# Antibody substitutions at the LEPBI_I0950 interface

The target is the putative regulatory protein LEPBI_I0950 from Leptospiraceae.

Target sequence: MSSFPVLNVGFSNVVFVSKILTILLADSAGAKRLRTEAKSENRLIDATCGRKTRSVLVLESGHILLSAIRPESLSKRLETGDNHIGEGEEESED

Starting antibody Fv, numbered sequentially along each chain: VH: EVQLLESGGGLVRPGGSLRLSCAASEFTFDDYIMVWVRQAPGKGLEWVSAISDIDDFTYYADSVKSRFTISRDNSKNTLYLQMNSLRAEDTAVYYCARRSDSEDSMASLWGRGTLVTVSS VL: QSVLTQPPSVSAAPGQKVAVSCSGSSSNIGRNYVSWYQQLPGTAPKLLIYDNNKRPSGIPDRFSGSKSGTSATLGITGLQTGDEADYYCGTIDSSNSNNVFGGGTRLTVL

Here is the predicted structure of the unmutated complex.
Amino acid sequence: MSSFPVLNVGFSNVVFVSKILTILLADSAGAKRLRTEAKSENRLIDATCGRKTRSVLVLESGHILLSAIRPESLSKRLETGDNHIGEGEEESED
Amino acid sequence: EVQLLESGGGLVRPGGSLRLSCAASEFTFDDYIMVWVRQAPGKGLEWVSAISDIDDFTYYADSVKSRFTISRDNSKNTLYLQMNSLRAEDTAVYYCARRSDSEDSMASLWGRGTLVTVSS
Amino acid sequence: QSVLTQPPSVSAAPGQKVAVSCSGSSSNIGRNYVSWYQQLPGTAPKLLIYDNNKRPSGIPDRFSGSKSGTSATLGITGLQTGDEADYYCGTIDSSNSNNVFGGGTRLTVL
């Protein structure tokens, strides 16, 4: 079990791990609905730096954070505590 | 065949306005970041603006910020660029381009361009 | 002034090889994929290289790309007169989310 206070979500942006409810594939129908609803309620946080959205993070506050990092890479960062997995490309290649 | 087709270019006086359109066909338009890139006569490529897929986050070069507005209508597979307060230095061929869906390339598919001339 | 620096021109004879450099910074080339574009006279740009070193379908393997640190290089071997064109590098700058291009390099095949 890893206890890591922050997760790097790309481009030097971090989120507190304790505040993450779930991480979704950005293209799923459920994630698309969450993005649309959050946008209309001004709860959408863009951490993609203009790159394609690959992950949707549902936060405890109800905000939806968009990351260009793939869910697999974010999950691996959480499991290992290594916030640099996928760094340099800002896209999961693992 | 996948295509991008720009329209709306023309001759306009300084201070005037034009709206460019880019019609997309034969791909899932909603899934792509779209960009405008321009090229002044005899000069290099200059990025103008980008818009995200379904979230409509917009990004602008400093040279056009506050004067240009990028938008998209996913129901019509159409990208737009509203250009206001045009200046002579905005004279260029304006290209519509699609970012790659798999690799984050800046532009994998380009239209043929539309000429905007800003002259008194 | 372009954010990415390219030589204004390069030249070589048919059959030879040439390299086009593209110099940037840690916030752009250093952290992001580089793409290259070919613009033949009077035409729209065409994607030549993506993801630093990959070729789209239809681009022959005599075109190659590489990246090291904050610099990228386009390599062209077996030069043909039809390769005379302007070549641009491009990437995203992570510090401001701007898309950035090099100033372009005019290749002349003598």

All structures and effects on binding here are computed rather than measured, and reflect how a structure prediction model judges the interface.

## CDR-H3 and CDR-L1

Heavy-chain R99Q is predicted to bind more tightly than the starting design. Arg99 hydrogen-bonds to the backbone of target Gly50 but puts a positive charge beside target Arg51. Glutamine keeps that bond, adds another to the target Lys52 backbone and rests against Arg51. Relief of repulsion probably outweighs the contacts that heavy-chain Asp104 loses. This variant becomes the template, the design on which further substitutions are made.

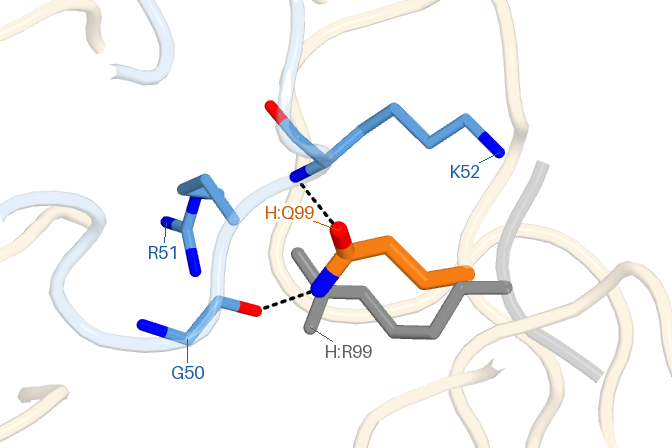
Heavy-chain R99Q beside target Gly50, Arg51 and Lys52, with the old side chain gray, the new one orange and target residues blue. These views use one predicted model apiece and draw its polar contacts as dashes; a bond that most other predictions lack is treated as absent in the text.

With heavy-chain S108Y, the antibody is predicted to bind much more weakly than the template. Ser108 in CDR-H3 has no consistent target contact, and the tyrosine variant cannot be placed reliably on the target. The bulky ring might disturb the loop, but contacts cannot confirm this.

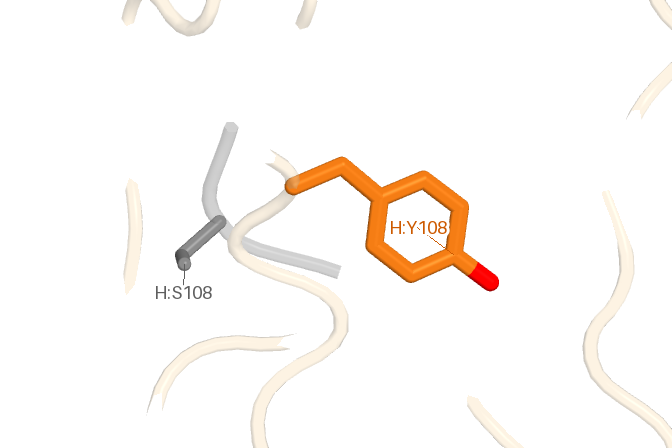
Heavy-chain S108Y, with no target residue near enough to draw.

Light-chain Y33R leaves predicted binding about the same. Tyr33 in CDR-L1 lies along target Glu89, Glu90 and Glu91 and hydrogen-bonds to the Glu90 backbone. Arginine replaces these contacts with a salt bridge to Glu90. Charge pairing seems only to offset what is lost, and the template keeps tyrosine.

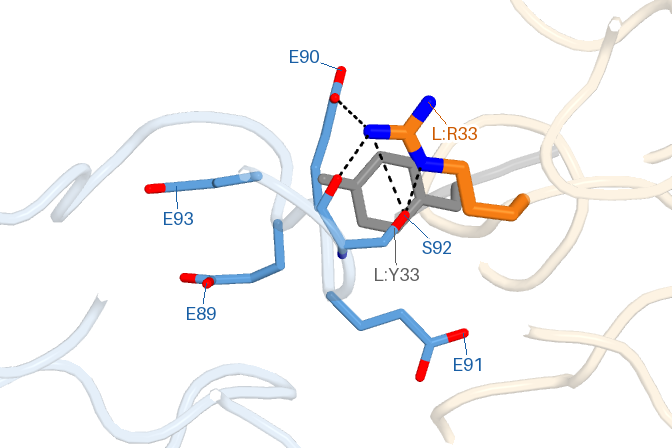
Light-chain Y33R with target Glu89, Glu90, Glu91, Ser92 and Glu93.

The light-chain R31K variant is predicted to bind about as tightly as the template. Lysine preserves the positive charge and the hydrogen bond to target Ser12, while a backbone bond to target Glu89 disappears. Arginine itself appears dispensable, though lysine is not carried forward.

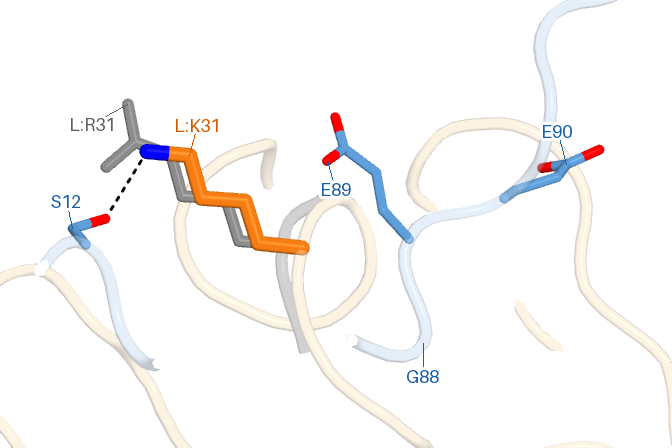
Light-chain R31K with target Ser12, Gly88, Glu89 and Glu90.

## Around CDR-H2 and the target's basic helix

Together, heavy-chain I54L and light-chain R31I give a variant predicted to bind more tightly. Leu54 sits against target Lys32 and Arg35, as isoleucine did. Light-chain Ile31 gives up the hydrogen bonds to target Ser12 and Glu89 and only grazes Gly88 and Glu89. The contacts do not explain the gain, and neither substitution can be credited alone. Both enter the template.

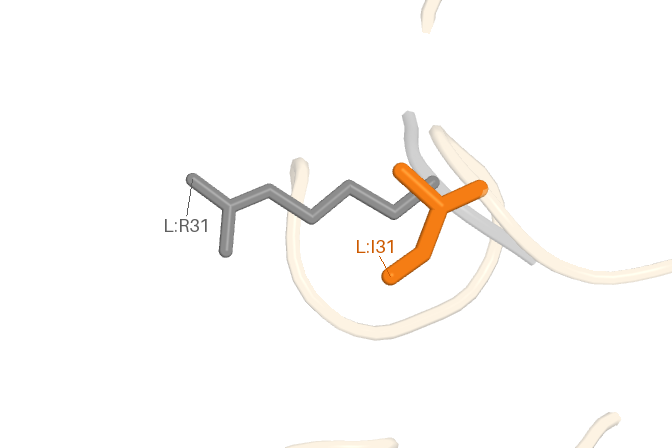
Light-chain R31I, with the old binder laid onto the new pose and no target residue close enough to draw.

Heavy-chain Y59F is predicted to bind more weakly. Either ring lies against target Gly50, but phenylalanine lacks the hydroxyl that hydrogen-bonds to target Asp46. That polar group probably matters in this template, so tyrosine stays.

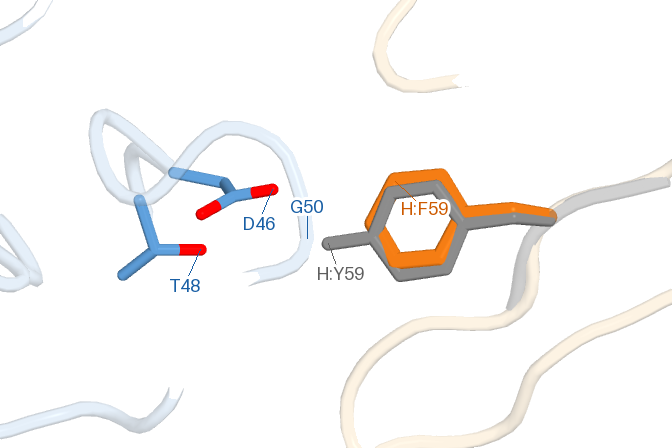
Heavy-chain Y59F with target Asp46, Thr48 and Gly50.

Tighter binding is predicted for heavy-chain D53E. Both acids form a salt bridge with Arg35 on the target helix, but glutamate also hydrogen-bonds to the backbone of target Thr53. Its extra methylene plausibly lets it reach both partners. Heavy-chain Asp30 also gains a salt bridge to target Lys32, and Glu53 joins the template.

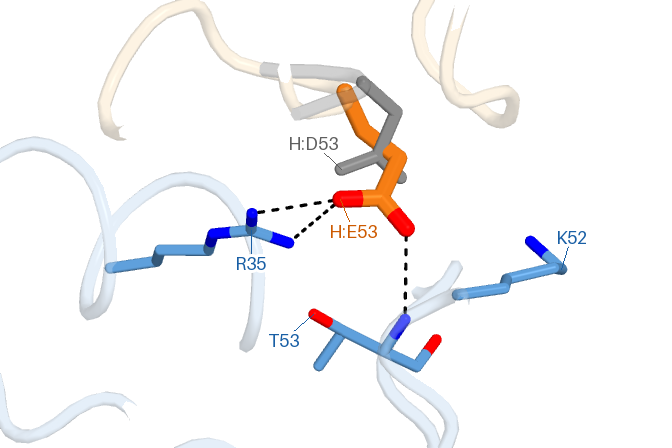
Heavy-chain D53E with target Arg35, Lys52 and Thr53.

The heavy-chain L54D variant is predicted to bind much more weakly. Leucine's packing against target Lys32 and Arg35 is lost, aspartate only brushes target Lys39, and the antibody shifts on the target. Although an acid looks suited to basic neighbors, lysine and arginine also have long hydrocarbon stems, which here seem to favor a nonpolar partner. Leucine stays.

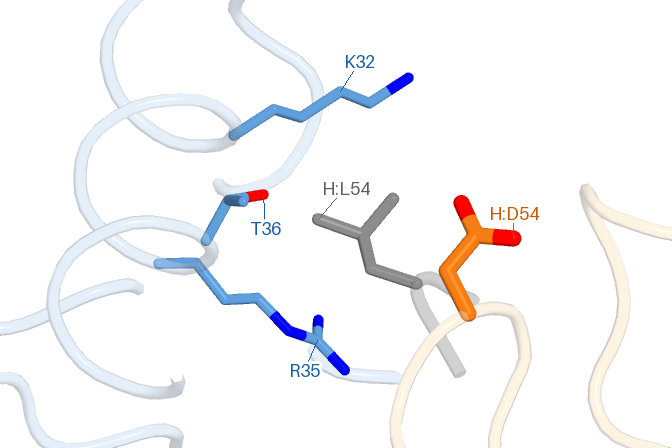
Heavy-chain L54D with target Lys32, Arg35 and Thr36.

In CDR-H3, heavy-chain S100I is predicted to bind more tightly. Serine skims target Lys52 and Arg54, whereas isoleucine makes no lasting target contact. However, heavy-chain Asp101 gains a salt bridge to target Arg54, and light-chain Ser97 gains a hydrogen bond to the target Gly50 backbone. The benefit may be indirect, through the shape of the loop. The template takes Ile100.

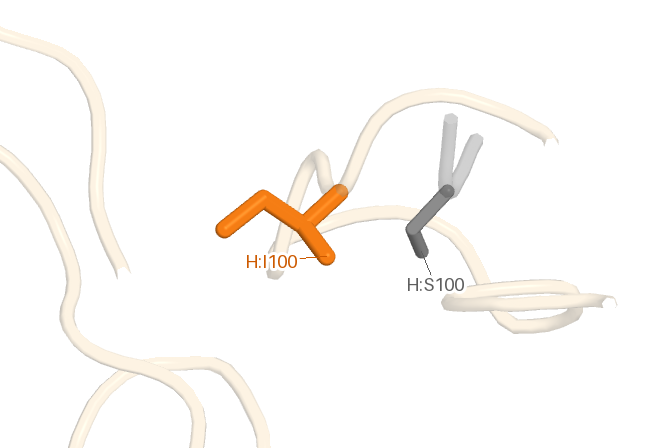
Heavy-chain S100I, with the old binder laid onto the new pose and no target residue within drawing range.

Heavy-chain F57T is predicted to bind much more weakly and is set aside. Phe57 in CDR-H2 covers target strand residues Leu44 and Asp46, while threonine reaches only Asp46. The small polar side chain probably leaves a hydrophobic surface uncovered. Heavy-chain Asp30 also loses its hold on target Lys32.

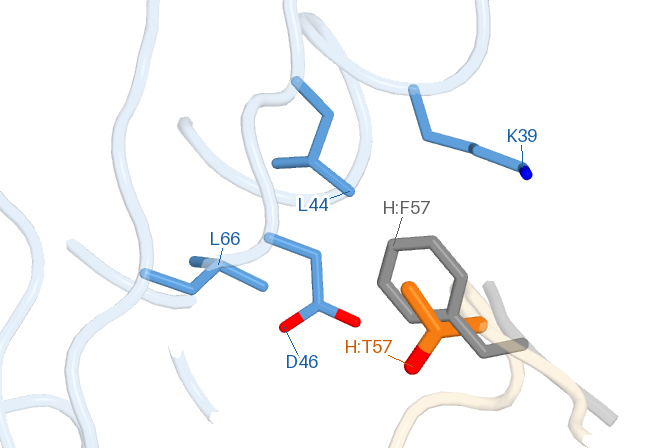
Heavy-chain F57T with target Lys39, Leu44, Asp46 and Leu66.

## Around the target loop from Cys49 to Thr53

Combining light-chain I92V and N99D in CDR-L3 weakens predicted binding. Valine keeps isoleucine's contact with target Arg51, and Asp99 forms a salt bridge to that arginine where asparagine had no regular partner. Packing elsewhere is both gained and lost, leaving the cause unclear. Neither substitution is kept.

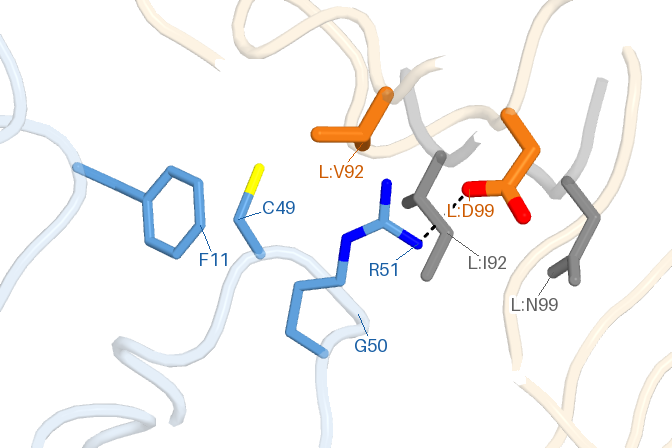
Light-chain I92V and N99D with target Phe11, Cys49, Gly50 and Arg51.

A variant carrying heavy-chain S52G and light-chain N99D is predicted to bind much more weakly. Glycine loses serine's faint contact with target Arg35. Asp99 again pairs with target Arg51, but light-chain Ile31 and Ser94 come away from target Phe11. Glycine may loosen CDR-H2, although it is not tested alone. The template is unchanged.

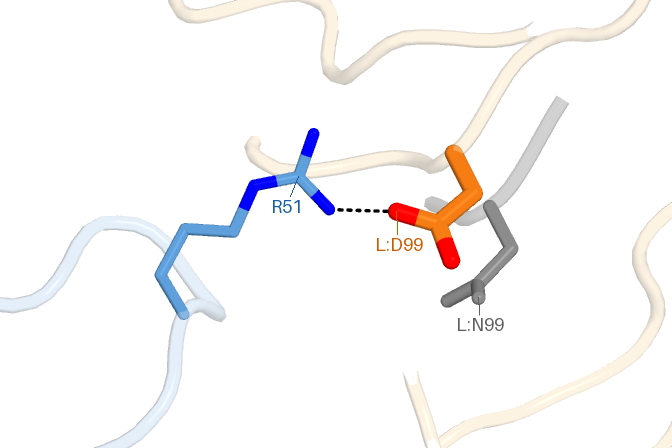
Light-chain N99D with target Arg51.

On its own, light-chain N99D is predicted to bind more weakly and is dropped. Here neither asparagine nor aspartate holds a target contact, and light-chain Ile31 and Ser97 lose touch with target Phe11 and Gly50, respectively. All the Asp99 variants fall behind, with or without the salt bridge, suggesting that an acid here unsettles its surroundings.

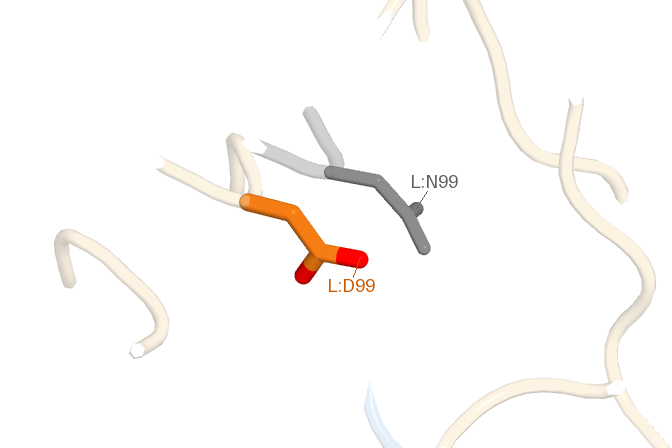
Light-chain N99D, with no target residue close enough to show.

For light-chain S97K, the prediction is weaker binding. Ser97 hydrogen-bonds to the backbone of target Cys49 and Gly50. Lysine instead leans on Cys49 and forms a salt bridge with target Asp46. The new charge pair apparently cannot replace the close backbone bonds, so serine remains.

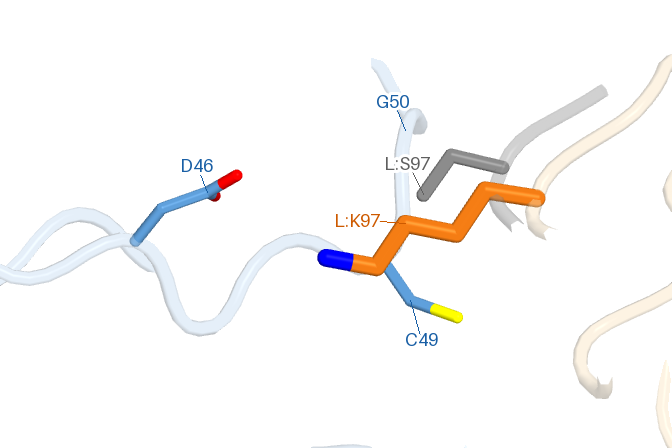
Light-chain S97K with target Asp46, Cys49 and Gly50.

Heavy-chain E53Y is predicted to bind much more weakly. The salt bridge to target Arg35 and the bond to the target Thr53 backbone vanish, tyrosine makes only glancing contact with target Lys52, and the binding pose moves. Lost charge and added bulk may both contribute. The template retains glutamate.

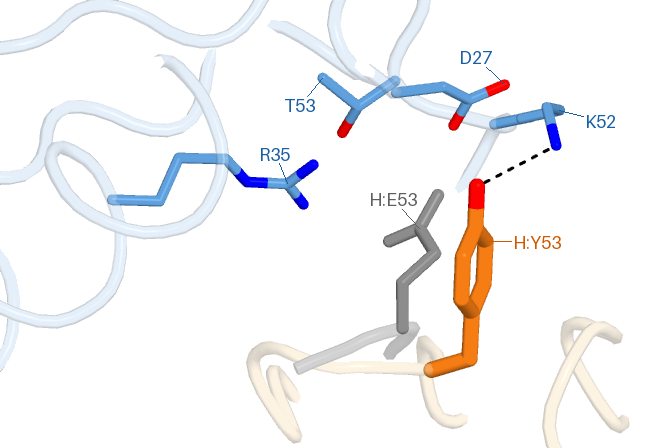
Heavy-chain E53Y with target Asp27, Arg35, Lys52 and Thr53.

With light-chain S94P, the antibody is expected to bind more weakly. Serine rests against target Phe11, whereas proline meets target Cys49, and light-chain Ser97 loses its bonds to the target backbone. Proline's constrained ring may reshape CDR-L3, and it is not adopted.

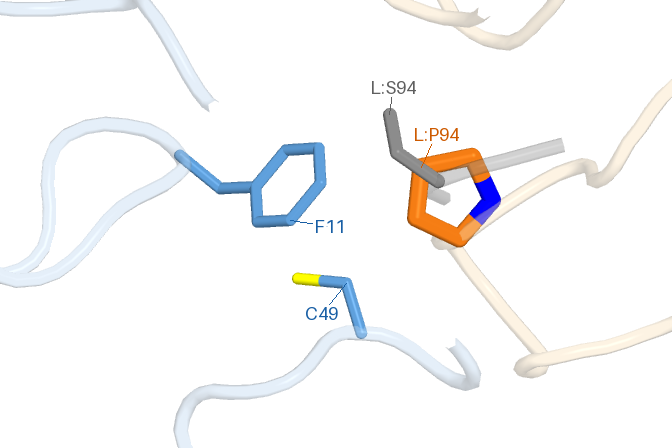
Light-chain S94P with target Phe11 and Cys49.

Weaker binding is predicted for light-chain I92E. Isoleucine lies against target Arg51, while glutamate scarcely reaches it or target Cys49 and forms no salt bridge. Light-chain packing on target Phe11 also goes. Nonpolar contact seems to suit this position better than an opposite charge, and isoleucine stays.

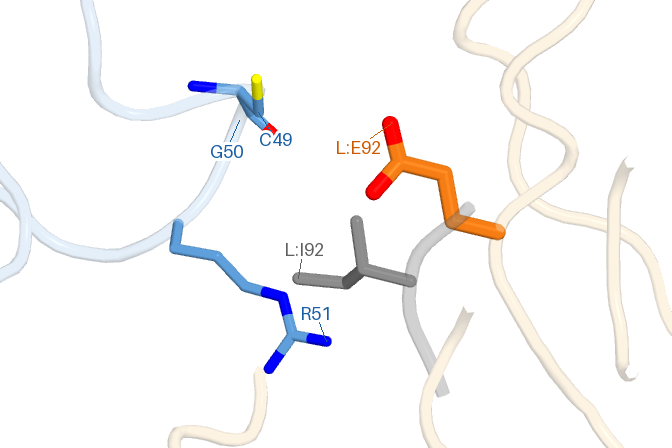
Light-chain I92E with target Cys49, Gly50 and Arg51.

Heavy-chain D31Y in CDR-H1 makes little difference to predicted binding. Asp31 forms a salt bridge with target Lys32 but sits near the like charge of target Asp27. Tyrosine removes both interactions, keeps the backbone hydrogen bond with target Lys52 and adds packing against it. Gains and losses appear to cancel, and the template keeps aspartate.

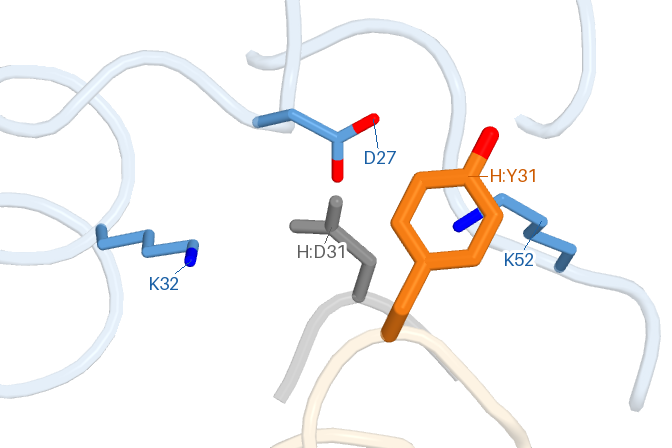
Heavy-chain D31Y with target Asp27, Lys32 and Lys52.

## The whole interface

The best design carries heavy-chain D53E, I54L, R99Q and S100I with light-chain R31I. It is predicted to bind much more tightly than the starting antibody, and its interface is modelled with confidence.

Its sequence: VH: EVQLLESGGGLVRPGGSLRLSCAASEFTFDDYIMVWVRQAPGKGLEWVSAISELDDFTYYADSVKSRFTISRDNSKNTLYLQMNSLRAEDTAVYYCARQIDSEDSMASLWGRGTLVTVSS VL: QSVLTQPPSVSAAPGQKVAVSCSGSSSNIGINYVSWYQQLPGTAPKLLIYDNNKRPSGIPDRFSGSKSGTSATLGITGLQTGDEADYYCGTIDSSNSNNVFGGGTRLTVL

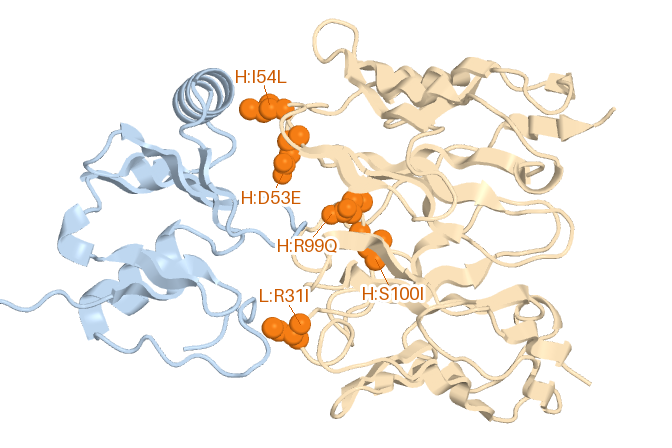
The whole final complex, with the target pale blue, the binder pale orange and side chains that differ from the start as orange spheres.

At the target's basic helix and nearby strands, the predictions favor glutamate at heavy-chain 53, an aliphatic side chain at 54, phenylalanine at 57 and tyrosine at 59, although the tyrosine's hydrogen bond to target Asp46 is absent from the final model. Heavy-chain Asp30, Asp56, Asp101 and Glu103 supply further salt bridges, but are not tested by substitution.

Around target Cys49 to Thr53, the predictions favor neutral, polar glutamine at heavy-chain 99 and isoleucine at heavy-chain 100, the latter probably as loop support. On the light chain they favor nonpolar Ile92 against target Arg51, and small serines at 94 and 97 to meet target Phe11 and the loop backbone. Heavy-chain 31 and light-chain 31 and 33 tolerate the replacements tried.

The predictions argue against a positive charge at heavy-chain 99, tyrosine at heavy-chain 53 or 108, proline at light-chain 94 and lysine at light-chain 97. They also disfavor acids at heavy-chain 54 and light-chain 92 and 99, despite the basic target residues nearby. On this surface, they favor preserving close packing and backbone hydrogen bonds over trading them for an opposite charge.